Researcher: The target is a transcription accessory protein from Enterobacteriaceae, possibly just one domain: MAQNIVAWRDENGQFQNRQQLLKVSRLGPKAFEQCAGFLRINHGDNPLDASTVHPEAYPVVERILAATQQALKDLMGNSSALRHLKAVDFTDEKFGVPTVTDIIKELEKTGPRSASGV

The starting minibinder is: SPSYLSEEQFEVVFEVMQLFSPKTLVDTFRANGISSKLIERYLKAGSREERKKVFYIIHRIWYLRNQ

Predicted complex (target, then binder):
Amino acid sequence: MAQNIVAWRDENGQFQNRQQLLKVSRLGPKAFEQCAGFLRINHGDNPLDASTVHPEAYPVVERILAATQQALKDLMGNSSALRHLKAVDFTDEKFGVPTVTDIIKELEKTGPRSASGV
Amino acid sequence: SPSYLSEEQFEVVFEVMQLFSPKTLVDTFRANGISSKLIERYLKAGSREERKKVFYIIHRIWYLRNQ
């Protein structure tokens, strides 16, 4: 593993987002959570990578964006828009009301409340 | 949620973290409130084993804060 990391990086570049963790077959569920939940990638190609939202739950956020017709950056931190959402409208077979409620809270918490939140 | 990672699980987490750039890892540490002093120890580690020990401390601090 360790010696092959340098060769992989030289040939393919480094990992750029949290979704690339899904390519690592040796990660069990707990190790995956402890990588994905820990990583914060600011200024990457996906603003959600700076949040606590798990990558498997990104489709829930996509449904919220479609329903609100807002860009992710405009929705994050937008308490007035987020407070009107009903978690039950965004659930599916994988993600129930408690999880969707947590996602909505995370979207509100992660926004530009702090001017230095870049 | 009292259990952290097993030794084997931690080894895999550490190895996966090495697939990201040092800049991404430092940004992650800062975003998780890790002190500048500890981040410098990580960056200045003279061996893989020393870096792994420092990363263990960092990741465990994050784990305990996010219970």

Where does it sit?

Modeller: Against the target's helical residues Ile5, Lys30, Ala31, Gln34, Cys35 and Phe38, and loop residues including Phe15, Leu27, Leu39 and Arg40. Every structure and binding effect here is computed, not measured, and may be mistaken. Mutations are always in the binder, and each candidate is compared with the running best, initially this design.

Researcher: Take Gln9Asp with Trp62Phe. Gln9 grazes target Lys30 and Ala31, while Trp62, in helix 4, rests on Gln34, Gly37 and Phe38.

Modeller: The pair is predicted to be tolerated, with no gain, so it isn't kept. Phe62 loses target Gln34 but still covers Gly37 and Phe38, suggesting a smaller ring can suffice.

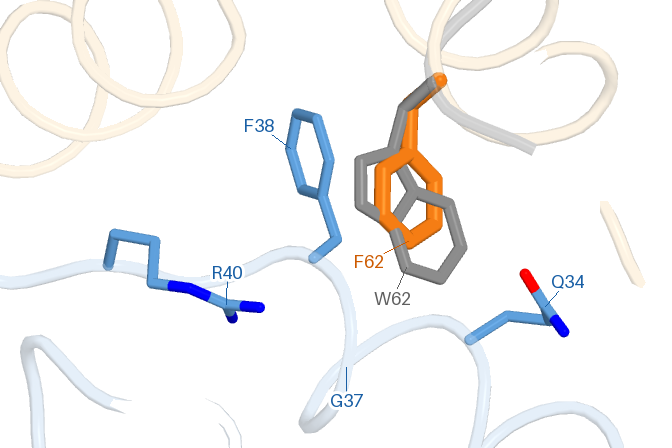
Trp62Phe beside target Gln34, Gly37 and Phe38, with the old side chain gray, the new one orange and target residues blue. Only one of the repeated predictions is pictured each time, with dashes for its possible hydrogen bonds; a bond that most other predictions lack is treated as absent in the text.

Researcher: What about Thr24Lys and Thr28Ile, in helix 2? Thr24 skims target Arg40 and Ile41; Thr28 touches Phe38 and Leu39 and hydrogen-bonds to Arg40's backbone.

Modeller: This candidate is predicted to bind far worse, with no reliable placement. Isoleucine lacks threonine's hydroxyl, which may matter, though Lys24 could also contribute.

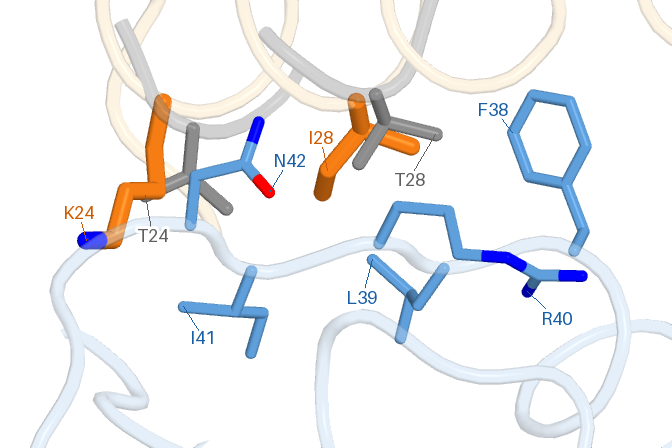
Thr28Ile and Thr24Lys near target Phe38, Leu39, Arg40 and Ile41.

Researcher: And Thr28Leu with Glu15Tyr? Glu15, in helix 1, lies against target Met1.

Modeller: They are predicted to weaken binding severely, leaving the pose uncertain. Leucine cannot supply that side-chain hydrogen bond either, but tyrosine's effect is inseparable.

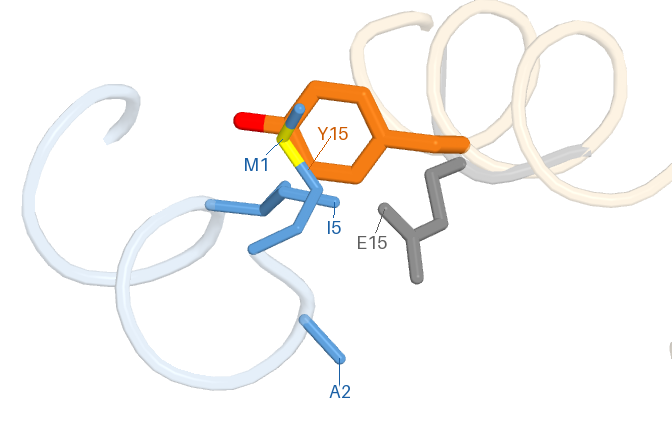
Glu15Tyr near target Met1, Ala2 and Ile5.

Researcher: Ser3Asp with Phe55Arg? Ser3, in the N-terminal loop, hydrogen-bonds to target Lys30; Phe55, in helix 4, contacts Phe38.

Modeller: That is predicted to be damaging. Asp3 only brushes Lys30, Arg55 finds no stable partner, and binder Ile58 and His59 lose contacts. A charge probably suits the hydrophobic pocket around target Phe38 poorly.

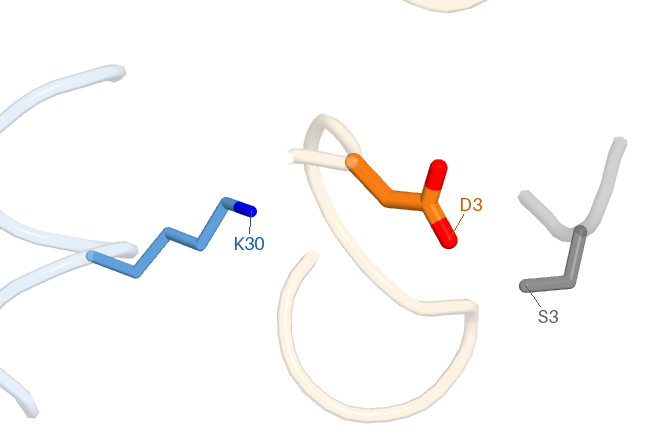
Ser3Asp beside target Lys30.

Researcher: Consider Tyr4Trp and Phe20Asp. Tyr4's backbone bonds to target Lys30, and Phe20, in a loop, nestles against Phe15, Leu21 and Leu39.

Modeller: The candidate is predicted to bind worse, and it shifts position. Trp4 keeps the backbone bond. Asp20 retains Leu39 and bonds to Arg40's backbone, apparently poor compensation for leaving target Phe15 and Leu21.

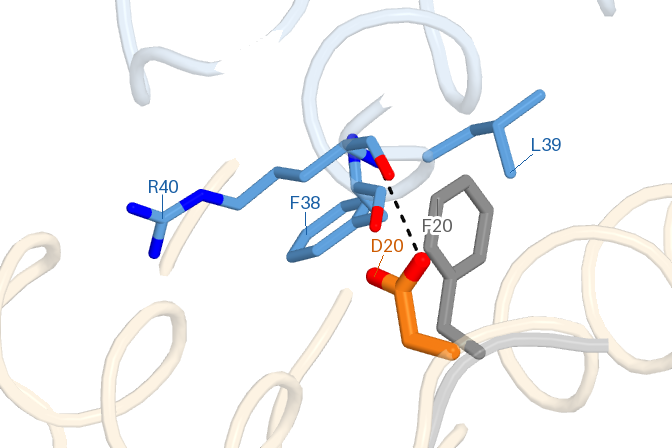
Phe20Asp near target Phe38, Leu39 and Arg40.

Researcher: What happens with Met17Gly and His59Phe? Met17 covers target Cys35, Phe38 and Leu39; His59 touches Gln34 and Phe38 and bonds to Gln34's backbone.

Modeller: Binding is predicted to weaken sharply, and no dependable pose emerges. Glycine may leave a cavity and loosen helix 1, while phenylalanine cannot make histidine's hydrogen bond.

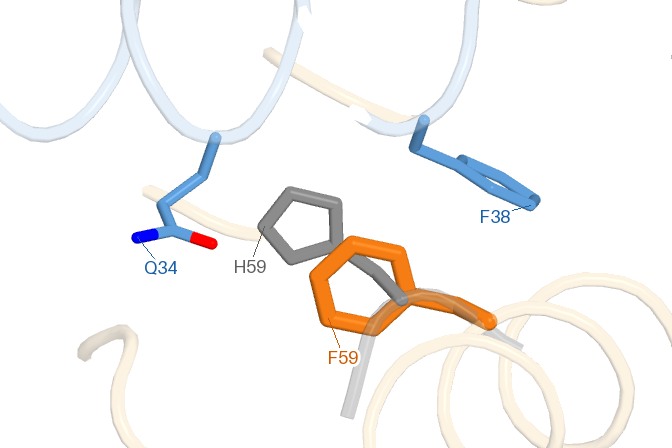
His59Phe beside target Gln34 and Phe38.

Researcher: Phe20Thr with Thr28Lys, changing two residues that touch target Leu39?

Modeller: The combination is predicted to be highly damaging, with its placement unresolved. Threonine offers less hydrophobic surface, and lysine may fit poorly where Thr28 sits.

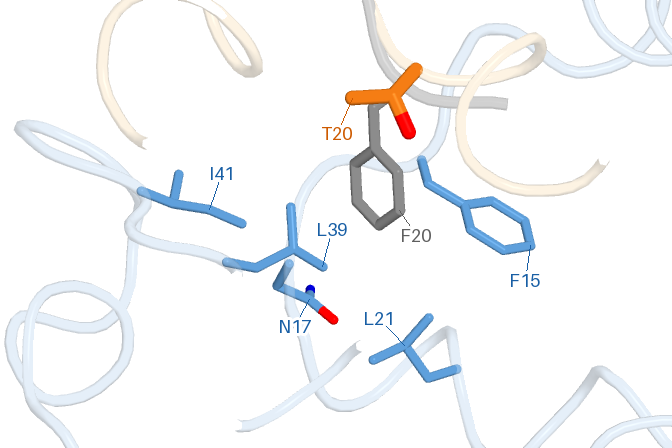
Phe20Thr near target Phe15, Leu21, Leu39 and Ile41.

Researcher: How about Glu15Gln and Ile58Ala? Glu15 meets target Met1, and Ile58, in helix 4, leans on Phe38.

Modeller: This candidate is predicted to bind better and becomes the running best. Gln15 contacts target Ile5 and hydrogen-bonds to Arg26. Ala58 scarcely reaches Phe38, but binder Trp62 gains a bond to target Gly37's backbone, and Ser3 one to Gln34. Trimming position 58 may let the helix settle, though neither mutation is isolated.

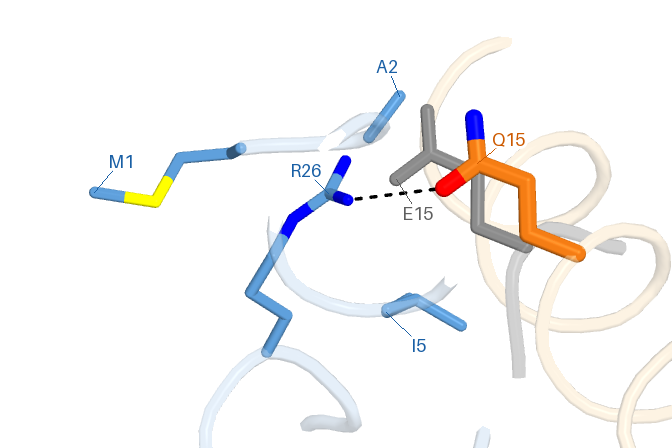
Glu15Gln near target Met1, Ile5 and Arg26.

Researcher: Pro2Arg and Leu5Gln, in the N-terminal loop? Pro2 grazes target Lys30 and Gln34; Leu5 lies across Lys30, Ala31 and Gln34.

Modeller: These are predicted to weaken binding. Neither newcomer holds a contact, and binder Ser3 loses hydrogen bonds. Leucine's hydrophobic side chain may anchor this loop.

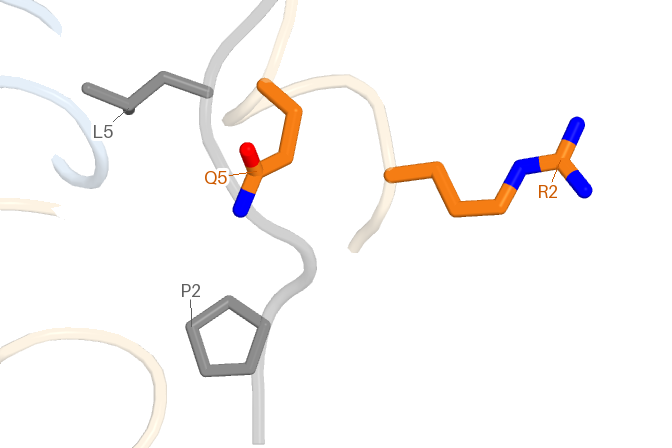
Leu5Gln and Pro2Arg on the binder.

Researcher: And Leu5Ser with Leu19Lys? Leu19, in helix 1, touches target Ile5, Arg9 and Phe15.

Modeller: That candidate is predicted to bind worse. Ser5 hardly reaches Lys30. Lys19 keeps Phe15 and adds hydrogen bonds around target Gln14, but these seemingly cannot replace both leucines' packing.

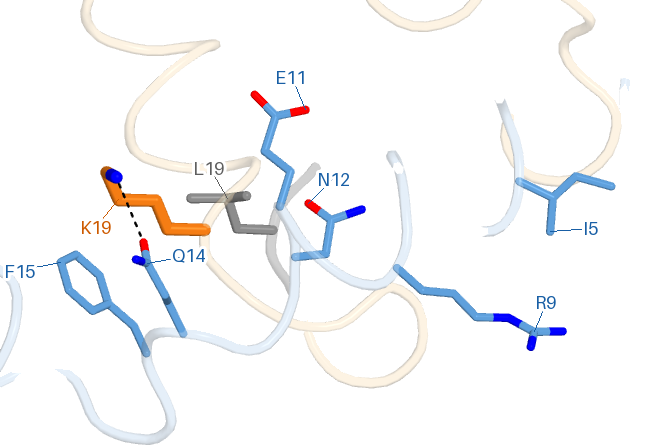
Leu19Lys near target Ile5, Arg9, Gln14 and Phe15.

Researcher: Suppose Leu5Gln comes with Ala58Val, where alanine just skims target Phe38?

Modeller: Together they are predicted to be very damaging. Val58 restores contact with Phe38, while Gln5 only brushes Lys30 and neighboring loop bonds disappear. Losing the leucine anchor plausibly contributes; valine's share is unclear.

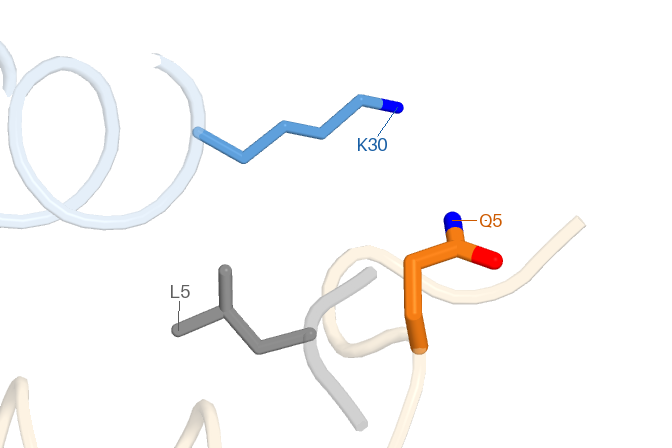
Leu5Gln beside target Lys30.

Researcher: Ser3Glu with Lys52Arg? Ser3 hydrogen-bonds to target Lys30 and Gln34; Lys52, in helix 4, has no lasting target contact.

Modeller: They are predicted to be advantageous, giving a new running best. Glu3 keeps only its backbone bond to Gln34, and Arg52 stays clear of the target, so the contacts don't explain the gain.

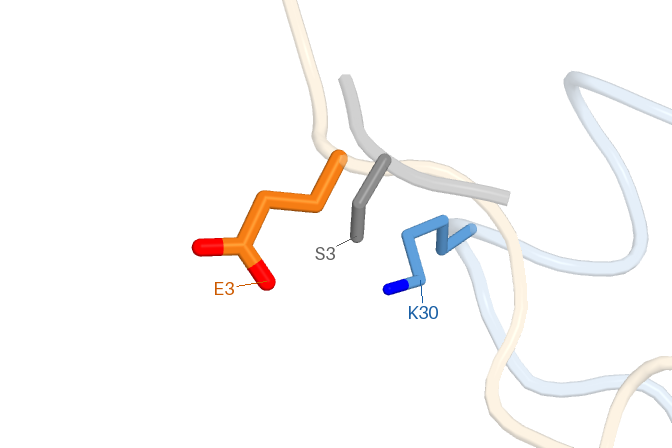
Ser3Glu beside target Lys30.

Researcher: What of Thr28Ser and His59Ser? Both original residues flank target Phe38 and bond to the target's backbone.

Modeller: This pairing is predicted to weaken binding greatly. Ser28 preserves threonine's contacts, whereas Ser59 loses the bond and most of its reach to target Gln34 and Phe38. That points toward losing histidine, without proving serine harmless at 28.

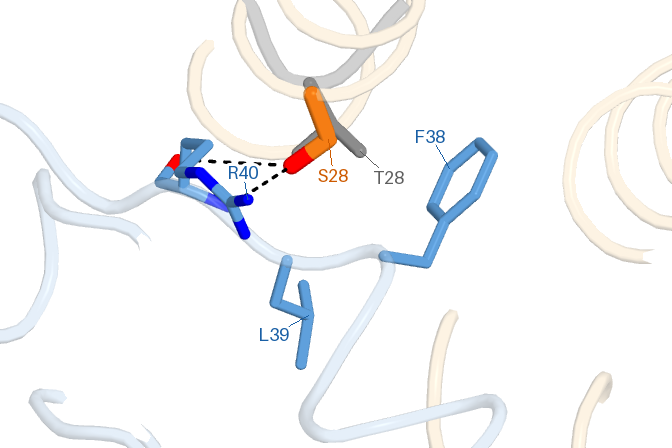
Thr28Ser near target Phe38, Leu39 and Arg40.

Researcher: Phe20Asn with Thr28Lys? Phe20 now contacts target Phe15, Leu39 and Ile41, while Thr28 still bonds to Arg40's backbone.

Modeller: The candidate is predicted to bind much worse and has no trustworthy pose. Polar replacements probably suit this hydrophobic patch badly.

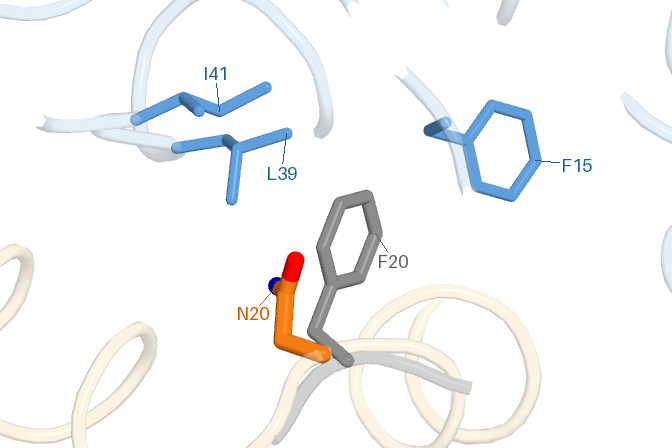
Phe20Asn near target Phe15, Leu39 and Ile41.

Researcher: Then Val16Leu and Phe20Trp? Val16, in helix 1, sits against target Ile5 and Leu27.

Modeller: They are predicted to be severely damaging, again without a clear placement. Both stay hydrophobic but grow, so crowding is plausible: fit seems to matter alongside chemistry.

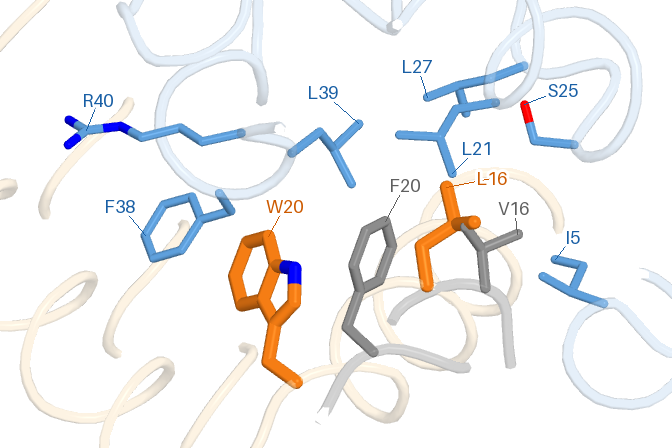
Val16Leu and Phe20Trp near target Ile5, Leu21, Leu27 and Leu39.

Researcher: Gln15Glu with Met17Phe? Gln15 touches target Ile5 and bonds to Arg26; Met17 contacts Phe38 and Leu39.

Modeller: Binding is predicted to stay about the same, so the running best stands. Glu15 loses the Arg26 bond, while Phe17 adds target Cys35 to methionine's contacts. The effects may cancel, or both may be small.

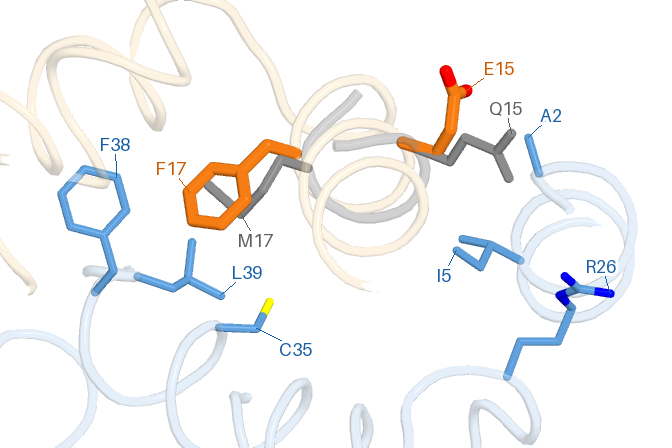
Met17Phe and Gln15Glu near target Ile5, Arg26, Cys35, Phe38 and Leu39.

Researcher: Gln9Asp with Ala31Gly? Gln9 skims target Lys30 and Ala31; the binder's own Ala31, in helix 2, touches target Arg40.

Modeller: These mutations are predicted to weaken binding. Asp9 loses contact, Gly31 hardly meets Arg40, and the N-terminal loop sheds hydrogen bonds. Since Asp9 appeared in a tolerated pair, glycine's missing methyl and greater flexibility are the likelier cause.

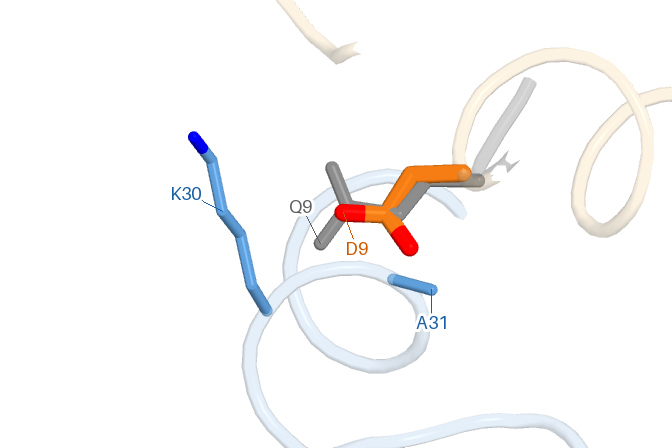
Gln9Asp near target Lys30 and Ala31.

Researcher: And Glu3Asp with Val12Leu? Glu3's backbone bonds to target Gln34; Val12, in helix 1, rests on Arg26 and Leu27.

Modeller: This candidate is predicted to bind worse. Both replacements keep the same partners, so the contacts leave the decline unexplained.

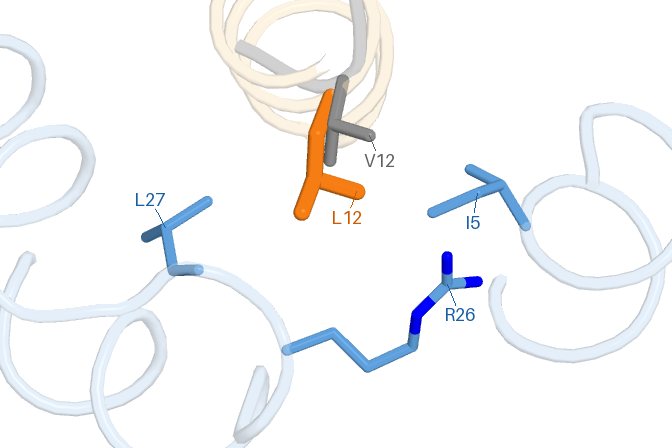
Val12Leu near target Ile5, Arg26 and Leu27.

Researcher: Which design comes out best overall?

Modeller: The one carrying Ser3Glu, Glu15Gln, Lys52Arg and Ile58Ala. It has a confidently modelled interface and is predicted to bind far better than the start: SPEYLSEEQFEVVFQVMQLFSPKTLVDTFRANGISSKLIERYLKAGSREERRKVFYIAHRIWYLRNQ

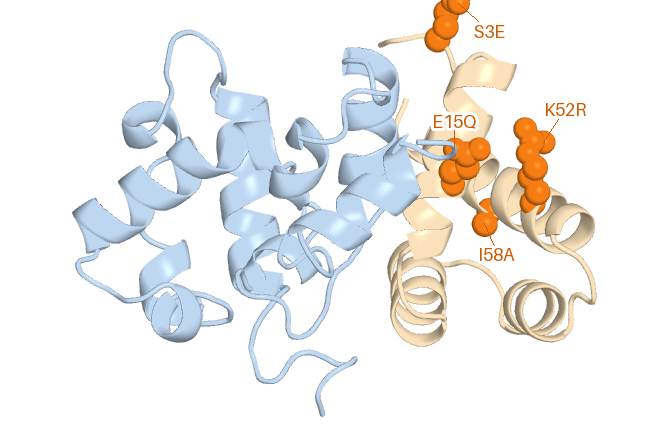
The final complex, with the target pale blue, the binder pale orange and side chains changed from the start as orange spheres.

Researcher: What does this target want from a binder?

Modeller: The predictions favor a snug hydrophobic surface edged with hydrogen bonds, though paired mutations make individual preferences tentative. Around target Phe38, they favor methionine or phenylalanine at binder position 17, Phe55, and an aromatic ring at 62. Binder Leu19 and Phe20 cover target Phe15, compact Val12 and Val16 meet target Leu27, and binder Leu5 appears to anchor the N-terminal loop. Binder Thr28, Asn32 and His59 supply hydrogen bonds to the target's backbone, and binder Ala31 sits against target Arg40. Gln15 with Ala58, and Glu3 with Arg52, are favored as pairs.

The predictions argue against polar or charged replacements at binder positions 5, 19, 20 and 55, extra bulk at 12, 16, 20 and 28, glycine at 17 or 31, and giving up His59.